# Substitutions in a minibinder against an ascorbate-specific PTS EIIA component

The target was the ascorbate-specific PTS system EIIA component from Actinomycetota.

Target sequence: MADAGNAVVIDAVTGVPAGDWRAAITESCRPLLDAGAVTDRYPARCVELIEEHGPYVVLAPGLALAHARPEDGVKQLCLASATLAEPVEFGHADNDPVDLVLAFGSPDDAQHLGLLQALAEHLLTGLADTLRQSTDREQAIRALERVAHSVEQDAGDGT

Starting binder sequence: MSERERERRILEREIEEFRRLAKKKRGYSDSLIDRVISRIERWFEELGSDVLGFIIQLAFILAT

The two are predicted to dock like this:
Amino acid sequence: MADAGNAVVIDAVTGVPAGDWRAAITESCRPLLDAGAVTDRYPARCVELIEEHGPYVVLAPGLALAHARPEDGVKQLCLASATLAEPVEFGHADNDPVDLVLAFGSPDDAQHLGLLQALAEHLLTGLADTLRQSTDREQAIRALERVAHSVEQDAGDGT
Amino acid sequence: MSERERERRILEREIEEFRRLAKKKRGYSDSLIDRVISRIERWFEELGSDVLGFIIQLAFILAT
């Protein structure tokens, strides 16, 4: 069980049905919820933060980062990609519509910031296109595993 | 002031706001905040002004 507690939960799903941005966020978190990486509170908090702050999670054209905070029900480090069946409007002036959601959670503040920085680095170097072009779940999971591995490297290397 | 200098000033203001929100809302330690800021500054220096909008939005995400 100690090894399972250190493992990063990673998944990738495609064809995700969502009629609006609330459904897109909730359904994108579902693989993490089903794996036990987060509690039911986590997708609810993701939605609440977007309601409070607007569509701040839409970081780049077509891309949203579904997340909340470590204290909002994260059990272990987790990351999943969800490619939406149809693009969804989040209300972002520049980056709508969204067709790809990266859902993630971290169990503490240091891992939270580390994972977000690793995601940002990989997104700046083509991760979203790689995920959109992936032909099967295992290919997408391998791309996400590279993100998770770079979190481990950043903690040890400082870059 | 050049466009690069103007954009650097914008980045500095957003970094200052990130520090304030990260401490106030999240209680992040100074060392953790400094590490995040160093990474953001490095991205701006390496990738230039084309990523300024991405960095600004990311800073807000990091603070919430």
């Amino acid at each position: 069980m100690a090894d399972a507690g250190n493992a990063v939960v990673i998944d990738a799903v495609t064809g995700v049905p969502a009629g609006d941005w609330r459904a897109a966020i909730t359904e994108s978190c579902r693989p993490l919820l089903d794996a036990g990486a987060v509690t039911d509170r986590y997708p609810a908090r993701c939605v609440e933060l977007i309601e409070e702050h607007g569509p701040y999670v839409v970081l780049a054209p077509g891309l949203a980062l579904a997340h909340a905070r470590p204290e909002d029900g994260v059990k272990q480090l987790c990351l999943a990609s969800a490619t939406l069946a149809e693009p969804v409007e989040f209300g972002h002036a520049d980056n709508d519509p969204v067709d790809l959601v990266l859902a993630f959670g971290s169990p503490d503040d240091a891992q939270h910031l580390g994972l977000l920085q690793a995601l940002a680095e990989h997104l700046l170097t083509g991760l979203a296109d790689t995920l959109r072009q992936s032909t099967d779940r295992e290919q997408a999971i391998r791309a996400l595993e590279r993100v998770a591995h770079s979190v481990e490297q950043d903690a040890g290397d400082g870059t | 002031m050049s466009e690069r200098e103007r954009e650097r000033r914008i980045l500095e203001r957003e970094i200052e706001e990130f520090r304030r929100l990260a401490k106030k809302k999240r209680g992040y330690s100074d060392s953790l905040i400094d590490r995040v800021i160093s990474r953001i500054e490095r991205w701006f220096e390496e990738l230039g002004s084309d990523v300024l909008g991405f960095i600004i939005q990311l800073a807000f995400i990091l603070a919430t």

All structures and binding changes described here were predicted by computation, and none was measured.

Design 1. The starting binder, the first reference, received p.Arg42Lys and p.Leu62Phe. Arg42 had grazed target Glu121 and Thr159, while Leu62 lay against target Leu113 and Leu116. The predicted ranking was essentially unchanged, and the reference was kept. Phe62 retained both leucines and reached target Gln117, suggesting room for a larger nonpolar group. Lys42 made no consistent contact, and binder Arg39 lost its salt bridge to target Asp154.

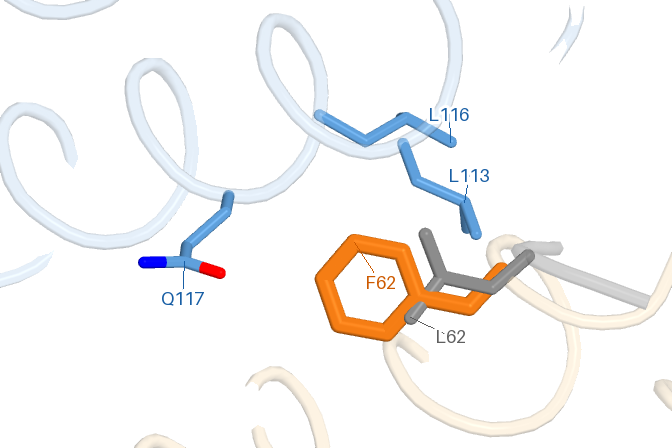
Substitution p.Leu62Phe beside target Leu113, Leu116 and Gln117, with the old side chain gray, the new one orange and target residues blue. These views use one predicted model apiece and draw its polar contacts as dashes; the text goes by what most predictions agree on, which may be fewer bonds.

Design 2. Substitution p.Tyr28Arg replaced a loop residue resting on target Asp109 and Leu113. Alongside it, p.Gln57Lys replaced a third-helix residue that touched target Leu59 and hydrogen-bonded to His92 and the Tyr56 and Val58 backbone. A large loss was predicted, with no reliable binding arrangement. Lysine cannot accept hydrogen bonds as glutamine does, and arginine may cover a leucine less well than tyrosine.

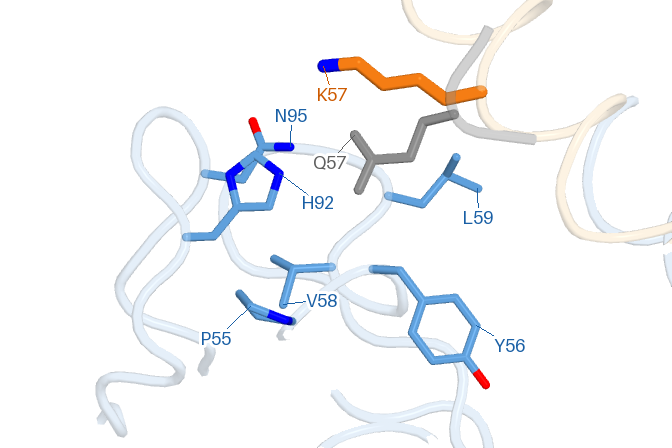
Substitution p.Gln57Lys, overlaid on the reference pose, near target Tyr56, Val58, Leu59 and His92.

Design 3. Here p.Arg42Tyr altered the marginal contact with target Glu121 and Thr159, and p.Gln57Arg altered the residue bonded to the target backbone. The design ranked worse in the prediction. Its placement was uncertain, but a long, charged arginine plausibly fitted poorly where the neutral amide had been.

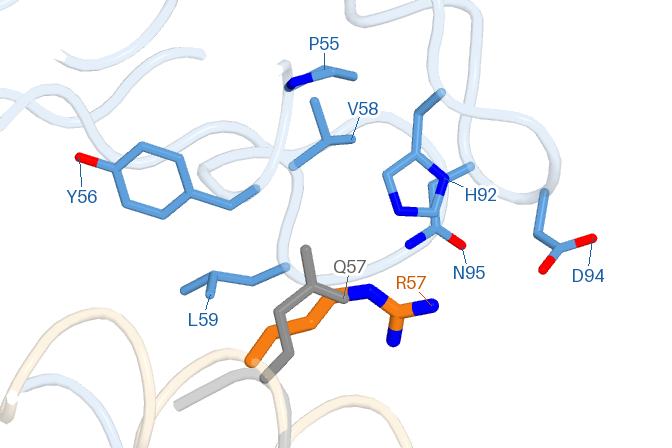
Substitution p.Gln57Arg near target Tyr56, Val58, Leu59 and His92.

Design 4. This design combined p.Arg35Leu with p.Ile61Tyr. Arg35 had only brushed target Gln117, whereas Ile61 nestled among target Tyr56, Leu59, His67 and Leu116. The pair came out far behind in the prediction. New contacts could not be assigned, although tyrosine may have been too bulky for the space around Ile61.

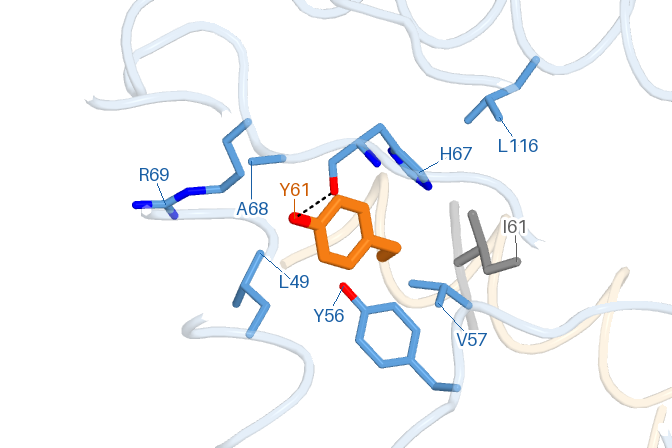
Substitution p.Ile61Tyr among target Tyr56, Val57, His67 and Leu116.

Design 5. Binder Leu32, which met target Ala110 and Leu113 from the second helix, underwent p.Leu32Phe, while p.Gln57Tyr replaced the backbone-bonding glutamine. The result was a large predicted loss. The model found no dependable pose; either ring could have crowded the interface, and tyrosine was unlikely to reproduce the amide's hydrogen bonds.

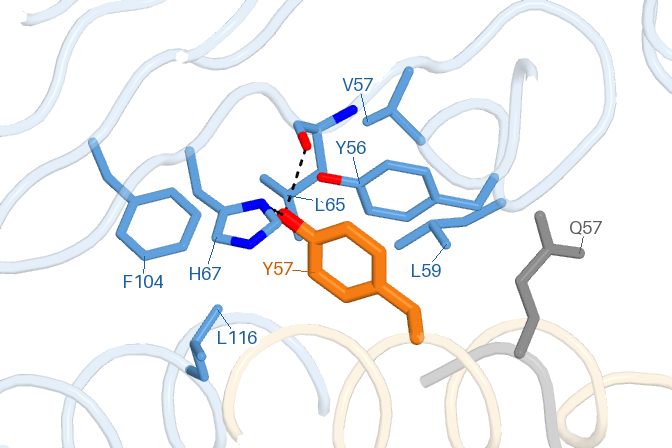
Substitution p.Gln57Tyr near target Tyr56, Leu59, His67 and Leu116.

Design 6. Substitutions p.Leu32Met and p.Leu62Arg changed leucines that both contacted target Leu113, with Leu32 also touching Ala110 and Leu62 touching Leu116. The prediction ranked this design far worse and left its position unresolved. Methionine is a mild replacement, so a charge against the target's leucines seemed the likelier cause.

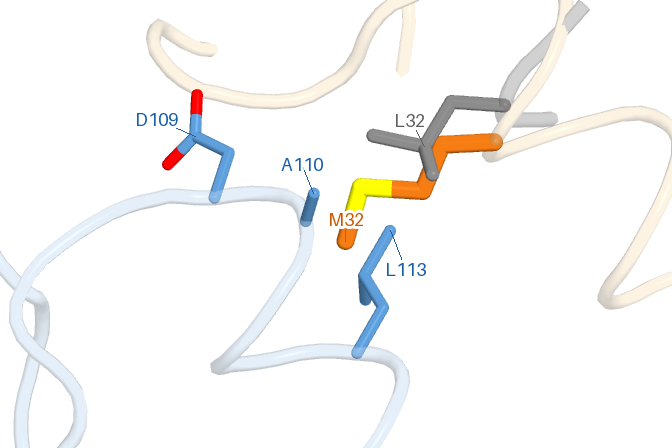
Substitution p.Leu32Met, overlaid on the reference pose, beside target Asp109, Ala110 and Leu113.

Design 7. Both p.Gln57Leu and p.Phe60Leu fell in the third helix, where Gln57 had bonded to the target's Tyr56 backbone and Phe60 had leaned on target His53 and Tyr56. The design fell far behind in the prediction. No trustworthy complex emerged, possibly because a leucine at position 57 offered the target backbone no polar partner.

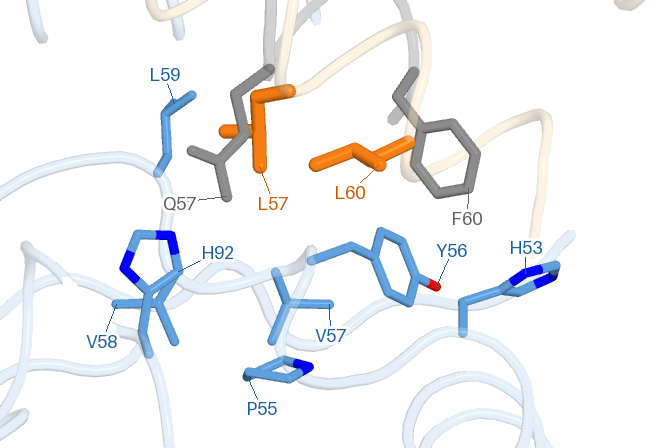
Substitutions p.Gln57Leu and p.Phe60Leu, overlaid on the reference pose, near target His53, Tyr56, Val58 and His92.

Design 8. In this design, p.Arg26Val accompanied p.Val36Tyr. Arg26, in the first helix, had formed a salt bridge with target Asp109 while lying against the like-charged Arg69; Val36 had touched target Leu113. A loss was predicted, and the pose was indeterminate. Valine could not maintain the salt bridge, and tyrosine may have overfilled the space at position 36.

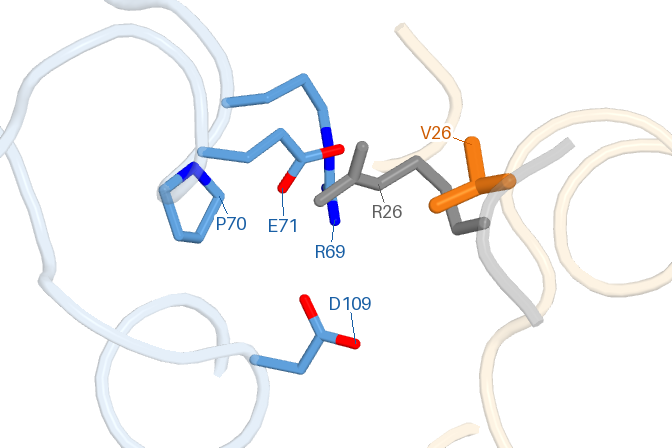
Substitution p.Arg26Val near target Arg69, Pro70, Glu71 and Asp109.

Design 9. Substitution p.Arg39Asn removed an arginine that lay along target Gln117 and paired with Glu121 and Asp154, while p.Gln57Met removed the amide bonded to target His92 and the nearby backbone. Predicted ranking was far worse, without a credible arrangement. Both sites probably lost polar interactions, since asparagine is short and uncharged and methionine hydrogen-bonds poorly.

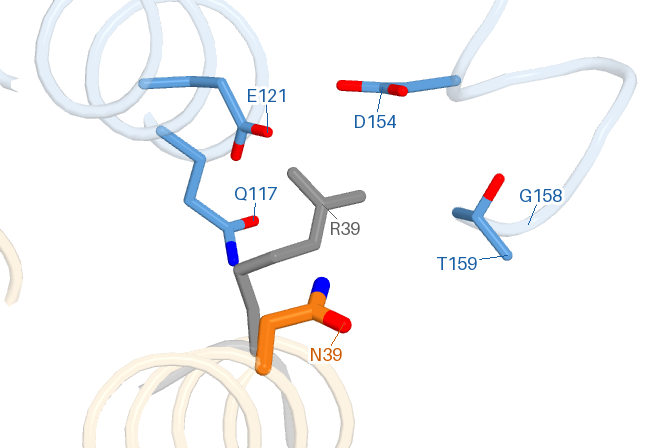
Substitution p.Arg39Asn, overlaid on the reference pose, near target Gln117, Glu121 and Asp154.

Design 10. The salt bridge to target Asp109 was the site of p.Arg26Ser, and the contact with target Leu113 and Leu116 was the site of p.Leu62His. Together they produced a large predicted loss. The binder could not be placed reliably. Phenylalanine had been tolerated at position 62, so any harm from histidine more likely reflected polarity than size.

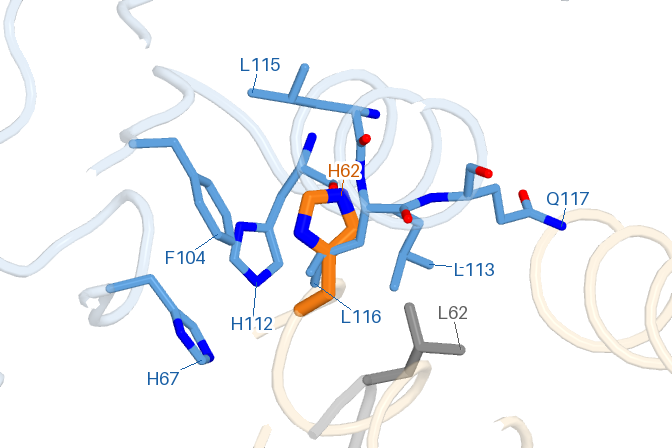
Substitution p.Leu62His, overlaid on the reference pose, near target His112, Leu113, Leu116 and Gln117.

Design 11. Substitutions p.Lys25Glu and p.Arg26Glu reversed neighboring charges. Lys25 had skimmed target His53, and Arg26 had paired with target Asp109 beside Arg69. This design came out behind in the prediction, with uncertain contacts. Repulsion from the target's Asp109 and Glu71 may have outweighed any attraction to Arg69.

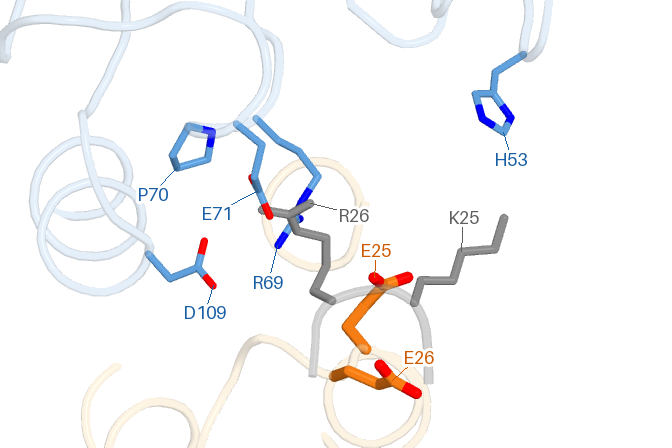
Substitutions p.Arg26Glu and p.Lys25Glu near target His53, Arg69, Glu71 and Asp109.

Design 12. Substitution p.Tyr28Phe removed the hydroxyl from the ring on target Asp109 and Leu113, and p.Ile61Leu shifted the branching of the side chain among target Tyr56, Leu59, His67 and Leu116. The predicted loss was large. No settled pose was available to explain it, though such conservative changes suggested exacting requirements at one or both sites.

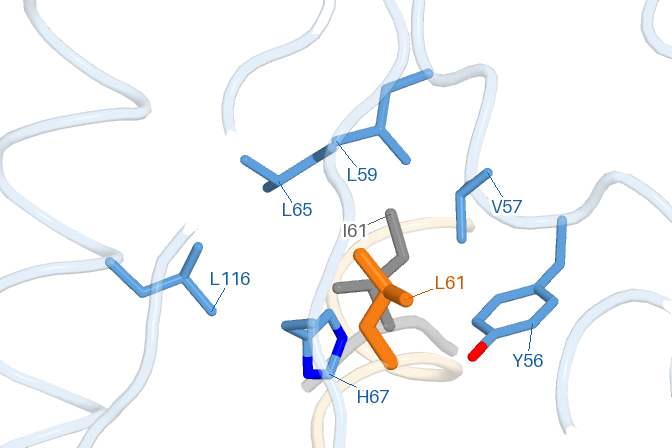
Substitution p.Ile61Leu among target Tyr56, Leu59, His67 and Leu116.

Design 13. The second helix received p.Leu32Glu, at the contact with target Ala110 and Leu113, and p.Arg35Tyr, at the faint contact with target Gln117. The model ranked the pair worse and gave no firm placement. A carboxylate was probably ill suited to a nonpolar patch next to target Asp109.

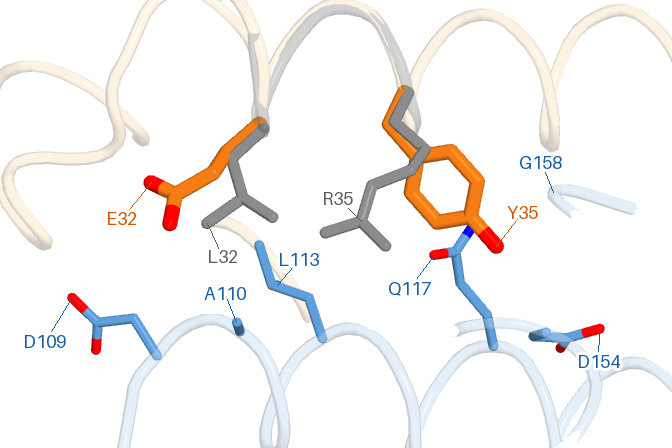
Substitutions p.Leu32Glu and p.Arg35Tyr, overlaid on the reference pose, near target Asp109, Ala110, Leu113 and Gln117.

Design 14. This design paired p.Phe60Arg with p.Thr64Ile. Phe60 had rested on target His53 and Tyr56, while the terminal Thr64 had only lightly touched those residues and Arg69. A large gain was predicted, and the design became the reference. Arg60 made no stable contact, but Ile64 packed against His53 and Tyr56 and formed a backbone hydrogen bond with Arg69. Binder Ile61 also reached target Val57, although binder Arg39 lost target Glu121 and binder Gln57 lost the target's Val58 backbone. Isoleucine apparently took over the phenylalanine's packing role, but neither substitution was tested alone.

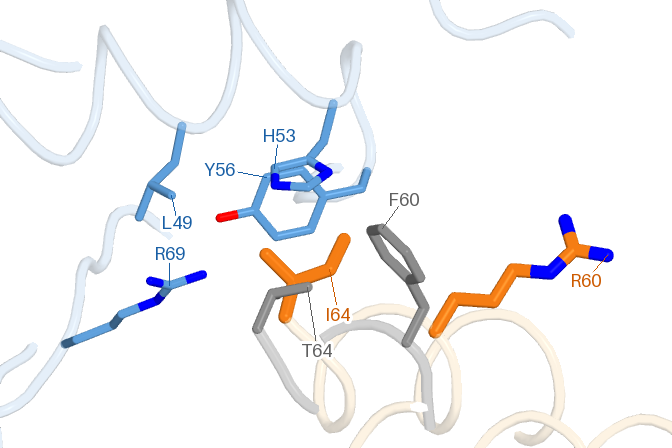
Substitutions p.Thr64Ile and p.Phe60Arg near target Leu49, His53, Tyr56 and Arg69.

Design 15. The new reference received p.Gln57Met and p.Ile64Ser. Gln57 had still bonded to target His92 and the Tyr56 backbone, and Ile64 had covered target His53 and Tyr56. The design ranked far worse in the prediction, with no convincing pose. Methionine presumably forfeited the hydrogen bonds, and serine was probably too small and polar to cover the rings.

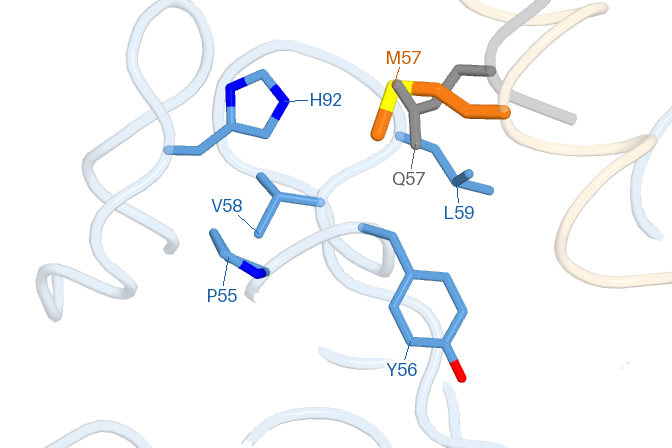
Substitution p.Gln57Met near target Tyr56, Val58, Leu59 and His92.

Design 16. Substitution p.Tyr28Phe, at the contact with target Asp109 and Leu113, was combined with p.Leu47Glu, at a now slight contact with target Leu124. The prediction put this design far behind. Phe28 merely grazed target Arg69, and Glu47 had no lasting partner. Binder Arg26 lost target Asp109 and Arg69, binder Lys25 approached the like-charged Arg69, and binder Arg39 regained target Glu121. The tyrosine hydroxyl may have helped position this region, consistent with design 12, although a charge near Leu124 could also have contributed.

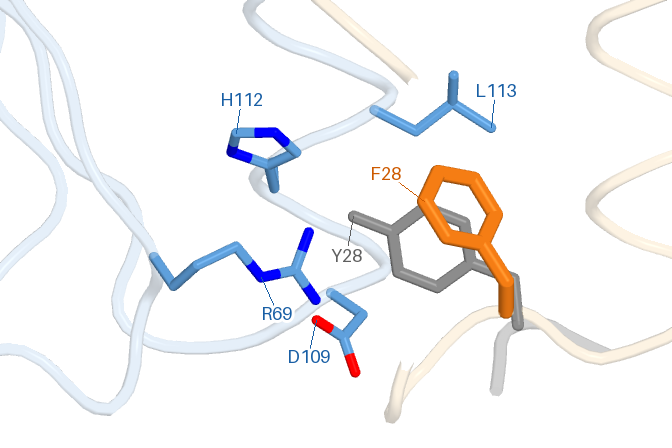
Substitution p.Tyr28Phe near target Arg69, Asp109, His112 and Leu113.

Design 17. Substitutions p.Arg35Ser and p.Trp43Leu shortened second-helix side chains. Arg35 had scarcely reached target Gln117, whereas Trp43 had spanned target Gln117, Ala120, Glu121 and Leu124 and hydrogen-bonded to Glu121. The design came out ahead in the prediction and became the reference. Ser35 had no regular contact, and Leu43 kept only Glu121 and Leu124. Binder Arg39 recovered its salt bridge to target Glu121, and binder Leu32 and Leu62 gained target Asp109 and Leu113, respectively, while binder Phe54 lost target Leu123. Smaller side chains may have let the helices seat better, though their separate effects were unresolved.

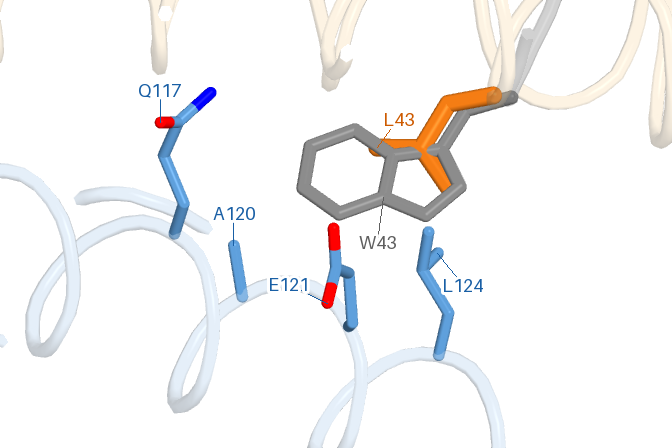
Substitution p.Trp43Leu beside target Gln117, Ala120, Glu121 and Leu124.

Design 17 was the best overall, carrying p.Arg35Ser, p.Trp43Leu, p.Phe60Arg and p.Thr64Ile. It ranked far better than the starting binder, and its interface was confidently predicted.

Final binder sequence: MSERERERRILEREIEEFRRLAKKKRGYSDSLIDSVISRIERLFEELGSDVLGFIIQLARILAI

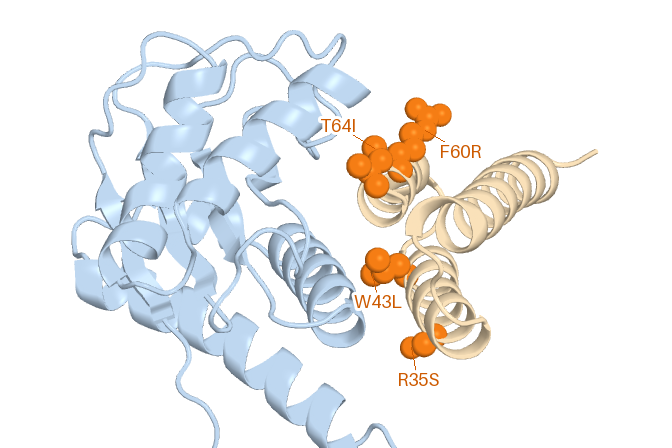
The final complex, with the target pale blue, the binder pale orange and side chains differing from the start as orange spheres.

The predictions favored nonpolar coverage of the target helix bearing Leu113, Leu116, Ala120 and Leu124, supplied by binder Leu32, Val36, Leu43, Leu47, Val51, Phe54, Leu58 and Leu62. Around target Tyr56, they favored isoleucine at binder positions 61 and 64 and glutamine at 57 to bond with the backbone. Binder Arg26 paired with target Glu71 and Asp109, binder Arg39 paired with target Glu121 and Asp154, and binder Tyr28 covered target Asp109 and Leu113. Positions 35 and 60 needed no steady contact, and leucine sufficed at 43.

Because substitutions came in pairs, individual preferences remained inferences. On that basis, the predictions argued against replacing binder Gln57, Ile61 or Tyr28, removing the positive charge at 26 or 39, and putting polar or charged side chains at 32, 47, 62 or 64.